Target, a helix-turn-helix domain-containing protein from Actinomycetes: MITSSLTHEELLRLPAIVDLSTAARALGVGRTKAYELAKQDLFPCSVLRIGTSYRVRTADLLRLVGIERHGADQEDPSDRTGG
Starting binder, an antibody Fv with heavy (HC) and light (LC) variable domains, each numbered sequentially along the chain shown: VH: EVQLQQSGAELVKPGASVKLSCTASGFTFTESSMHWVKQRPEQGLEWIGRINIGTGDTKYDPKFQGKATITADTSSNTAYLQLSSLTSEDTAVYYCARQNFEDYWGQGTTLTVSS VL: DIVLTQSQKFMSTSVGDRVSVTCKASQNVDQFVAWYQQKPGQSPKALIYSHGFRASGVPDRFTGSGSGTDFTLTISNVQSEDLAEYFCQQNSTLPLTFGGGTKLEIK

Co-folded model of the target and the binder:
Amino acid sequence: MITSSLTHEELLRLPAIVDLSTAARALGVGRTKAYELAKQDLFPCSVLRIGTSYRVRTADLLRLVGIERHGADQEDPSDRTGG
Amino acid sequence: EVQLQQSGAELVKPGASVKLSCTASGFTFTESSMHWVKQRPEQGLEWIGRINIGTGDTKYDPKFQGKATITADTSSNTAYLQLSSLTSEDTAVYYCARQNFEDYWGQGTTLTVSS
Amino acid sequence: DIVLTQSQKFMSTSVGDRVSVTCKASQNVDQFVAWYQQKPGQSPKALIYSHGFRASGVPDRFTGSGSGTDFTLTISNVQSEDLAEYFCQQNSTLPLTFGGGTKLEIK
């Protein structure tokens, strides 16, 4: 069980697209459960399949946790995290 | 804005089939799953099943296996629920609902199965 | 199938009160319980997403709590427009299942 989630600041600094593991931590979901949910199409927000990977839009995560409703101004460009 | 527009009320005879529709707008249809839910006053809400629009994969509650068939047409942004061999137990309001992102429900379609 | 039990079928309250609607799952569903509001003559509307976060446009007087098997929807400072039926749903395991509902009356 993963009980920790990202802080408000950490959420605002995420790249525009994140992997499922990062999305799971943002939502307080364990990694194993997150993959089970994605596989059954039960993950709380849309999961993109890019190649063999699951990806999640950060904008969708922020909407789920309510941060976008508060007008967060400090989004990092995805190119700055250069993965 | 997100909209799920369901087809109109149906009055059908026992033994027939019916196909209910749910047309989506305001979001990327192929990135979502569409769920169908049955509501009767005394039995509450029952999940029928869902389709992953992008892959076409379907899952059903076993109670609806053989009764319900869920399909989608990506060219018209429309999901369908087909109910076969209708009986009075199929009289209900049927909702389509988007899950996977801010849940949103259609307005419902009333189906009445009567001789 | 995971059974969700809402032990109170009816609740009566007054404007300004705090009310708690409970939902008990027959087995562990982690945090994956959502809450829906259905006003008379309308379709269900999401209040709390399946991981405990409030849906967009829902007043902050609605809060969800719990994990495992015991879940609560709390409505603080109840308003007259909160007259509705409230359902829990588990989204942990297929088939998805709903609680039987709790009808809230406002005096």

Every structure and every effect below was computed from modelled interfaces; none was measured by experiment.

## Variant 1: LC F32I, A55T, N91S, L94P

The LC F32I/A55T/N91S/L94P variant was predicted to engage the target less strongly than the starting binder did, so the start remained the current lead. LC Phe32, in CDR-L1, had lain against target Val29, Lys33 and Leu37; Ile32 kept only Val29. Thr55, Ser91 and Pro94 changed little locally, but the pose shifted and LC Ser92 lost a hydrogen bond to target Lys33. The smaller, non-aromatic Ile probably covered this helical surface less well, though the four mutations were not separated.

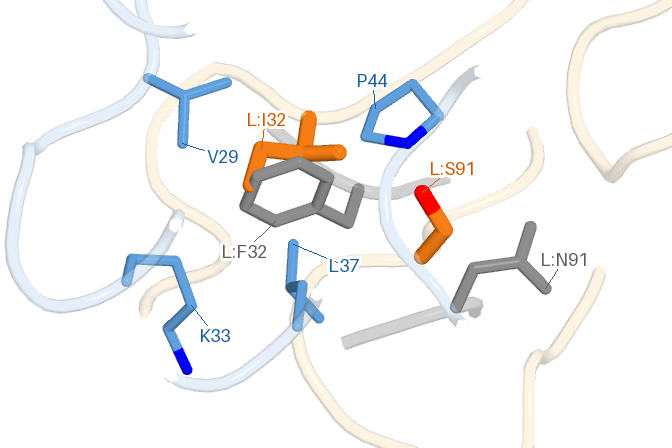
LC F32I and N91S near target Val29, Lys33, Leu37 and Pro44, with old side chains in gray, new ones in orange and target residues in blue. Dashes in these pictures mark polar contacts in a single prediction; the text goes by what most predictions agree on, which may be fewer bonds.

## Variant 2: HC G54Q

When HC G54Q was introduced into the current lead, predicted binding was left essentially unchanged, and the mutation was not carried forward. Gly54, in CDR-H2, had made no steady contact. Gln54 reached the target strand but only grazed Val47, Leu48 and Arg49. Such light touches may have been too weak to matter.

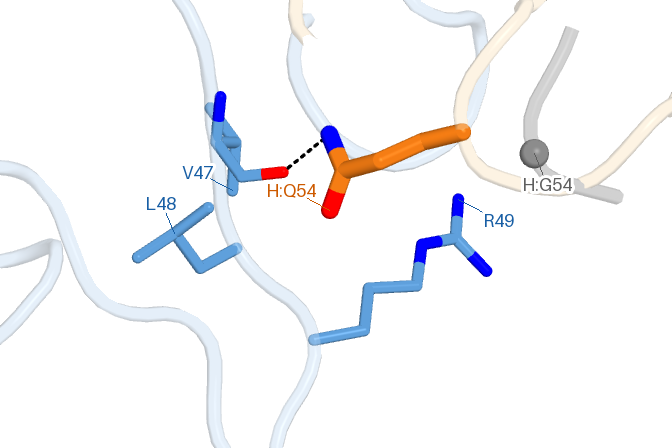
HC G54Q beside target Val47, Leu48 and Arg49.

## Variant 3: HC E31L

Honestly, the HC E31L mutant looked like a step backward in the predictions, and the current lead stayed as it was. Glu31, in CDR-H1, had formed a salt bridge with target Arg57 and packed against Leu48. Leu31 lost both, keeping only its backbone hydrogen bond to Ser46. The likely reason is charge: a neutral Leu cannot pair with Arg57.

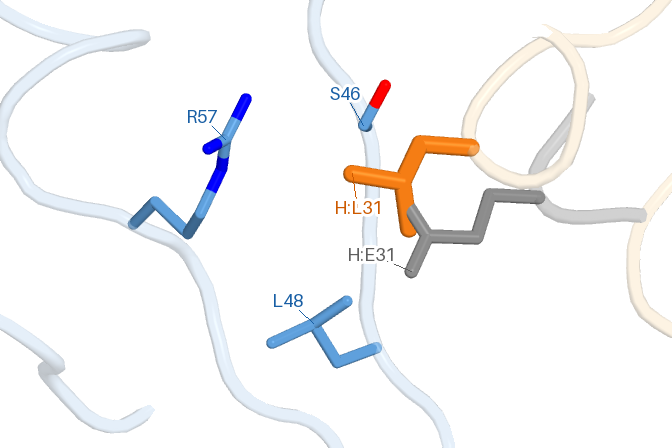
HC E31L beside target Ser46, Leu48 and Arg57.

## Variant 4: HC G54Q, E102P; LC Q31R, H51N

The binder was altered by HC G54Q and E102P with LC Q31R and H51N. Its predicted grip on the target was thereby tightened, and all four mutations entered the current lead. This time the HC Gln54 side chain hydrogen-bonded to the backbone of target Val47 and Arg49 and packed on Leu48. LC Arg31 hydrogen-bonded to the backbone of Leu27 and Gly28, where Gln31 had made only light contact.

There were losses too: HC Pro102 gave up Glu102's salt bridge with target Arg63, and LC Asn51 gave up His51's packing on Leu27, Pro44 and Leu64. The new polar contacts may have outweighed them, but the set does not show which mutation helped.

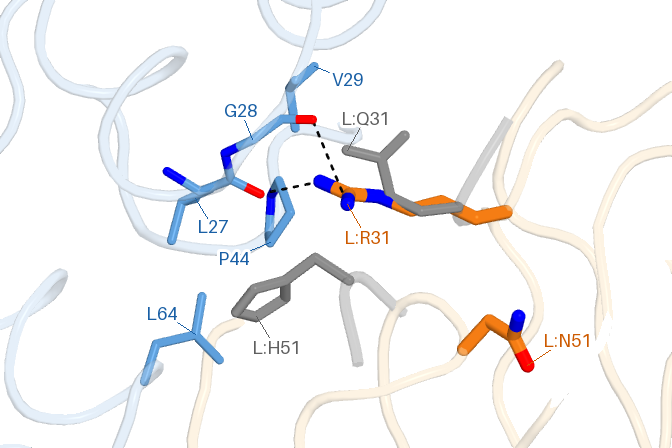
LC Q31R and H51N near target Leu27, Gly28, Val29, Pro44 and Leu64.

## Variant 5: HC F101L; LC F53D, S56T, L96R

Following HC F101L and LC F53D, S56T and L96R, this binder was predicted to bind the target more weakly, and the current lead was kept. In CDR-H3, Leu101 exchanged Phe101's contact with target Arg63 for one with Pro44, while retaining Leu64. In CDR-L2, Asp53 lost most of Phe53's packing on Leu27, Leu64 and Val65. Arg96 still lay against Leu42, and Thr56 only brushed Arg63. A charged Asp probably suited that greasy patch poorly, but hydrogen bonds elsewhere also disappeared, and the blame cannot be divided.

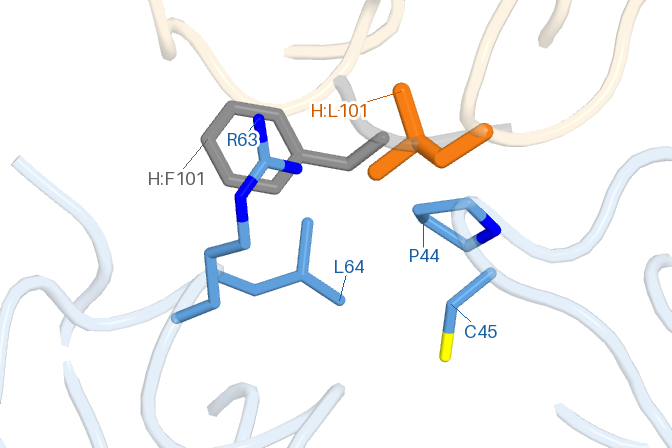
HC F101L near target Pro44, Cys45, Arg63 and Leu64.

## Variant 6: HC N52D

The HC N52D variant's predicted affinity for the target decreased, so Asn52 stayed in the current lead. In CDR-H2, Asn52 had hydrogen-bonded to target Asp41 and packed against it. Asp52 instead placed a second negative charge close to Asp41. Repulsion between like charges is the probable explanation, and this was the only mutation made.

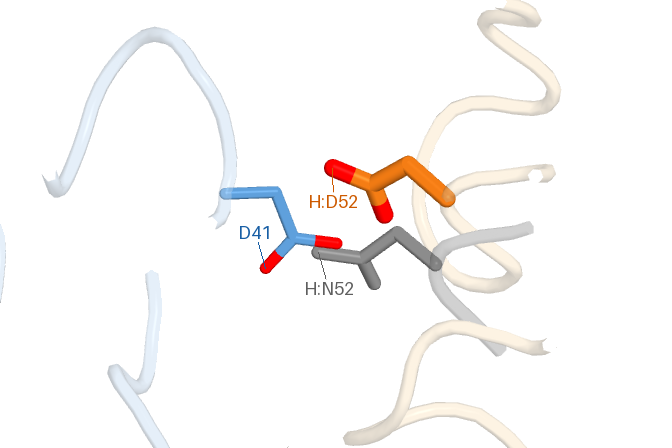
HC N52D beside target Asp41.

## Variant 7: LC L96S

The LC L96S variant was predicted to engage the target as strongly as the current lead did, and Leu96 was retained. Leu96, in CDR-L3, had packed on target Leu42; the small, polar Ser96 made no steady contact. New contacts appeared nearby: LC Asn91 against Leu42, LC Thr93 hydrogen-bonded to Gln40, and HC Ser33 against Asp41. These may have made up for the lost packing.

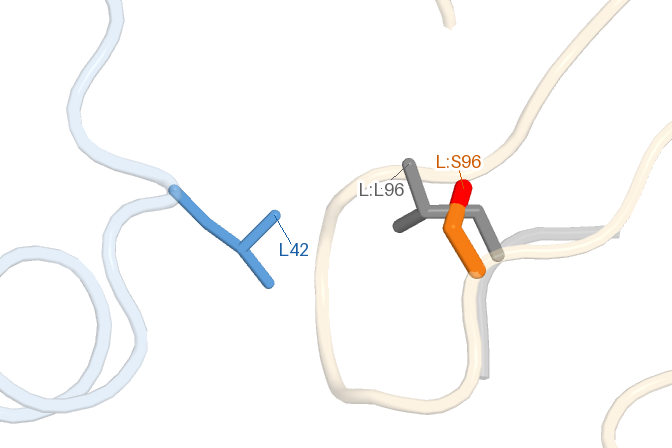
LC L96S beside target Leu42.

## Variant 8: LC R31S, S50Y, S92K, L94W

When LC R31S, S50Y, S92K and L94W were introduced into the current lead, predicted binding was weakened, and none was kept. Tyr50 gained packing on target Ile2, Val29 and Pro44, and Trp94 reached Asp41 as well as Leu42. Against that, Ser31 lost Arg31's hydrogen bonds to the backbone of Leu27 and Gly28, and Lys92 lost Ser92's hydrogen bonds to Lys33. Two positive charges near each other would be expected to repel, which may be why Lys92 did not replace that contact. The pose also shifted, costing HC Ser33 and Arg50 contacts with Asp41, so no single mutation can be blamed.

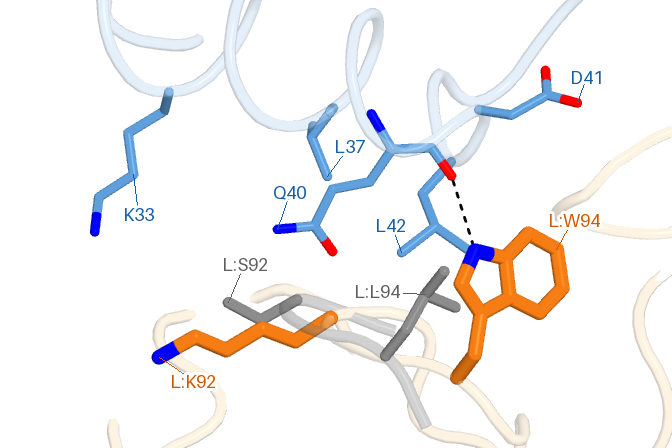
LC S92K and L94W near target Lys33, Leu37, Gln40, Asp41 and Leu42.

## Variant 9: HC R50S; LC S92Y, T93D, L96F

Honestly, the mutant carrying HC R50S and LC S92Y, T93D and L96F looked like a large step backward in the predictions, and the current lead stood. HC Arg50, in CDR-H2, had formed a salt bridge with target Asp41 and hydrogen-bonded to the backbone of Gln40; LC Ser92 had hydrogen-bonded to Lys33. The model gave no reliable placement for the new binder, so its contacts cannot be read. Neutral Ser50 could not have kept the salt bridge, which may have contributed.

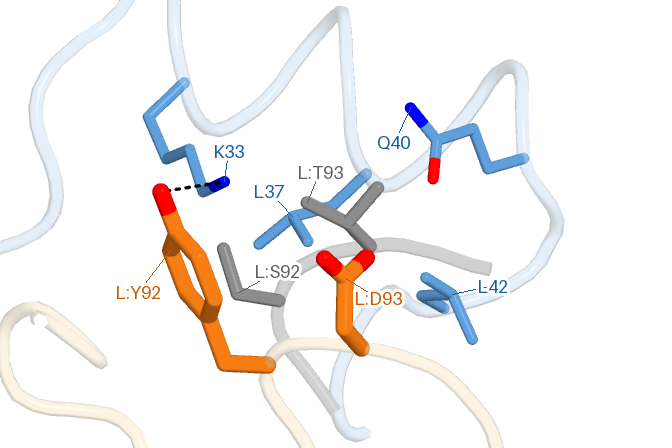
LC S92Y and T93D near target Lys33, Leu37, Gln40 and Leu42.

## Variant 10: HC T28D, Q54K; LC F32Y, N91Y

The binder was altered by HC T28D and Q54K with LC F32Y and N91Y. Its predicted grip on the target was thereby loosened severely, and the current lead was unchanged. HC Gln54 had hydrogen-bonded to the backbone of target Val47 and Arg49, and LC Phe32 had packed on Val29, Lys33 and Leu37. HC Thr28 had made no steady contact, and LC Asn91 only a light one. Again the pose was too uncertain to show what replaced them. Lys54 would have brought positive charge near Arg49, a possible but unproven cause.

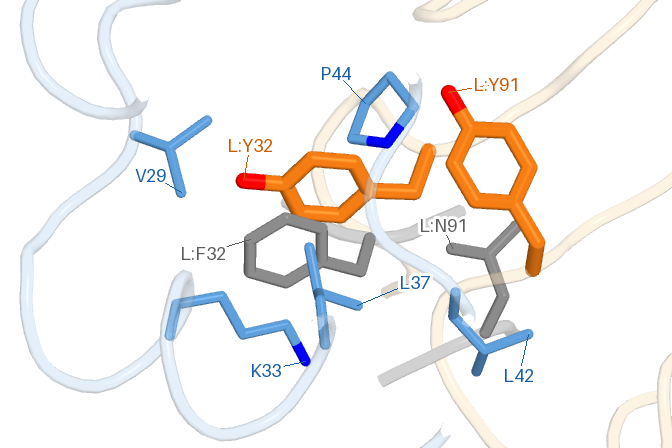
LC F32Y and N91Y near target Val29, Lys33, Leu37, Leu42 and Pro44.

## Variant 11: HC N100W; LC D30Y, R31L, S50V

Following HC N100W and LC D30Y, R31L and S50V, this binder was predicted to bind the target more weakly, and the current lead was retained. The new side chains did find surfaces: HC Trp100 and LC Val50 lay against target Pro44, LC Tyr30 against Lys33, and LC Leu31 against Ile2. But Leu31, lacking a polar side chain, lost Arg31's hydrogen bonds to the backbone of Leu27 and Gly28. The pose shifted, and HC Gln54 lost its hydrogen bond to Val47. Added packing perhaps did not repay these losses.

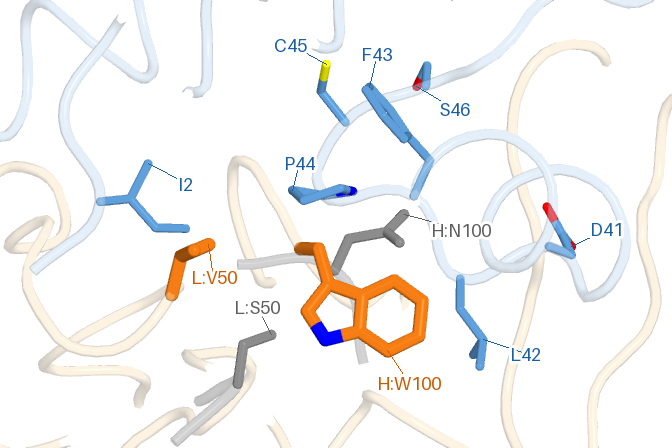
HC N100W and LC S50V near target Ile2, Asp41, Leu42, Phe43, Pro44, Cys45 and Ser46.

## Variant 12: LC N51L

The LC N51L variant's predicted affinity for the target increased, and Leu51 entered the current lead. Asn51, in CDR-L2, had made no steady contact; Leu51 packed against target Leu27 and Val29. A hydrophobic side chain plausibly suits these hydrophobic neighbors better than a polar one. HC Gln54 lost its hydrogen bond to the Val47 backbone, yet the overall prediction still favored the mutation, which was tested alone.

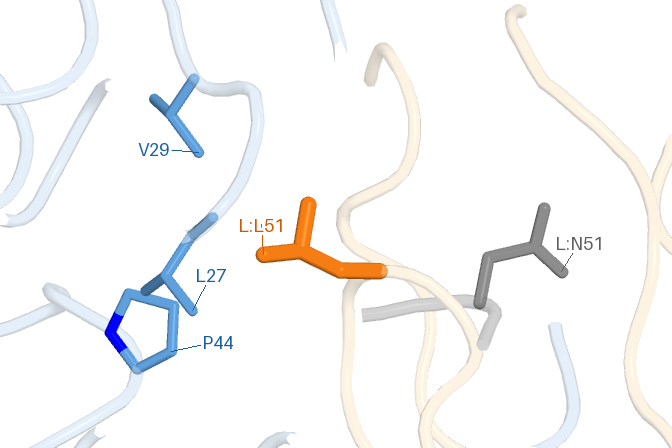
LC N51L near target Leu27, Val29 and Pro44, with the old binder laid onto the new pose.

## Variant 13: HC T28I, N100D, D103G; LC N91L

The variant with HC T28I, N100D and D103G and LC N91L was predicted to engage the target as strongly as the current lead did, and was not carried forward. In CDR-H3, Asp100 hydrogen-bonded to target Ser46, where Asn100 had only packed. HC positions 28 and 103 made no steady contact before or after, and LC Leu91 touched Leu37 and Leu42 as lightly as Asn91 had. The contacts do not explain why the added hydrogen bonds brought no gain.

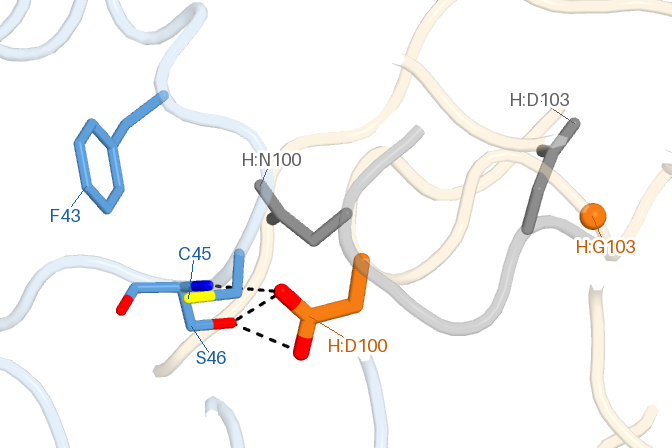
HC N100D and D103G near target Phe43, Cys45 and Ser46.

## Variant 14: HC E31Q, S33K; LC R31W, F53L

When HC E31Q and S33K were introduced into the current lead with LC R31W and F53L, predicted binding was greatly weakened, and the lead stayed as it was. LC Trp31 packed broadly on target Ile2, Leu27, Val29 and Pro44. Meanwhile HC Gln31 lost Glu31's salt bridge with Arg57, as a neutral residue must, and LC Leu53 lost Phe53's packing on Leu27, Leu64 and Val65. HC Lys33 still lay against Asp41. The pose shifted, and the lost contacts probably outweighed Trp31's gains, though the mutations cannot be ranked.

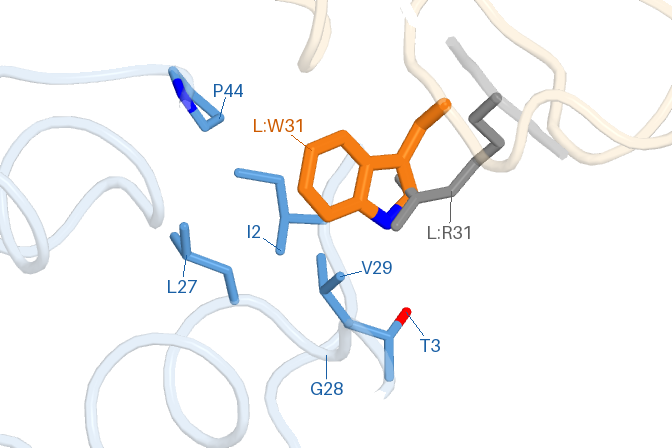
LC R31W near target Ile2, Thr3, Leu27, Gly28, Val29 and Pro44.

## Variant 15: HC S33V; LC F53Y, N91L, S92N

Honestly, the mutant with HC S33V and LC F53Y, N91L and S92N looked like an improvement in the predictions, and it became the current lead. HC Val33 packed on target Asp41, though Ser33's hydrogen bond was lost. LC Tyr53 kept the contacts with Leu64 and Val65 but not Leu27, Asn92 preserved the hydrogen bond to Lys33, and Leu91 still made only light contact. LC Phe32 and Leu51 also gained packing on Pro44. That extra hydrophobic contact may have helped, but the gain cannot be assigned to one mutation.

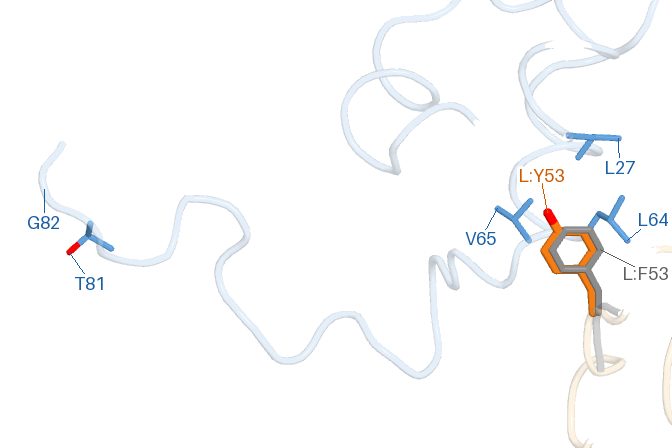
LC F53Y near target Leu27, Leu64, Val65, Thr81 and Gly82.

## The final lead

The last variant was the best overall, with predicted binding far stronger than the start's: VH: EVQLQQSGAELVKPGASVKLSCTASGFTFTESVMHWVKQRPEQGLEWIGRINIQTGDTKYDPKFQGKATITADTSSNTAYLQLSSLTSEDTAVYYCARQNFPDYWGQGTTLTVSS VL: DIVLTQSQKFMSTSVGDRVSVTCKASQNVDRFVAWYQQKPGQSPKALIYSLGYRASGVPDRFTGSGSGTDFTLTISNVQSEDLAEYFCQQLNTLPLTFGGGTKLEIK

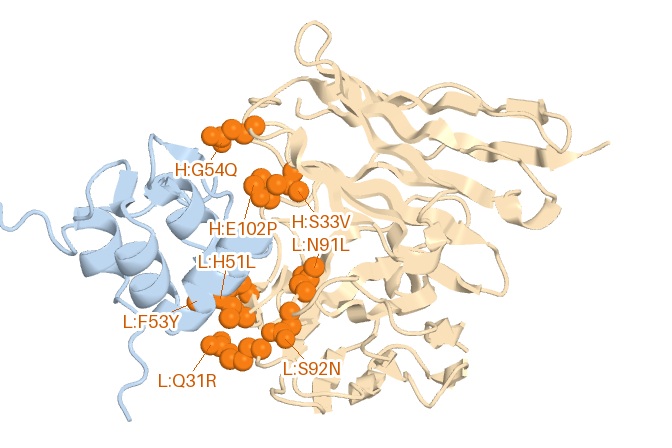
The whole final complex, with the target in pale blue, the binder in pale orange and the side chains that differ from the start as orange spheres.

## What this target wants from a binder

The predictions favor charge matching on the heavy chain. Position 31 wants a negative side chain for target Arg57: losing Glu31 alone weakened predicted binding. Position 52 wants neutral Asn beside Asp41, not Asp. Arg50 pairs with Asp41 and appears worth keeping, although it was replaced only within a group.

On the light chain, position 51 wants a hydrophobic side chain against Leu27, Val29 and Pro44; Leu51 has the clearest support. Aromatic residues look suitable at position 53, facing Leu64 and Val65, and Phe remains the safest choice at position 32. Small polar residues at position 92 can hydrogen-bond to Lys33. All three suggestions rest on grouped mutations.

Some positions look more forgiving. LC Leu96 could become Ser without predicted loss, and HC Gln54 alone brought no gain. HC Glu102's salt bridge was given up within an improved group, so it seems dispensable. LC Arg31 came in with that same group, but makes no steady contact in the final model, so its value is unclear.

Above all, avoid placing like charges together, and do not count new packing as progress if it shifts the pose and costs established contacts.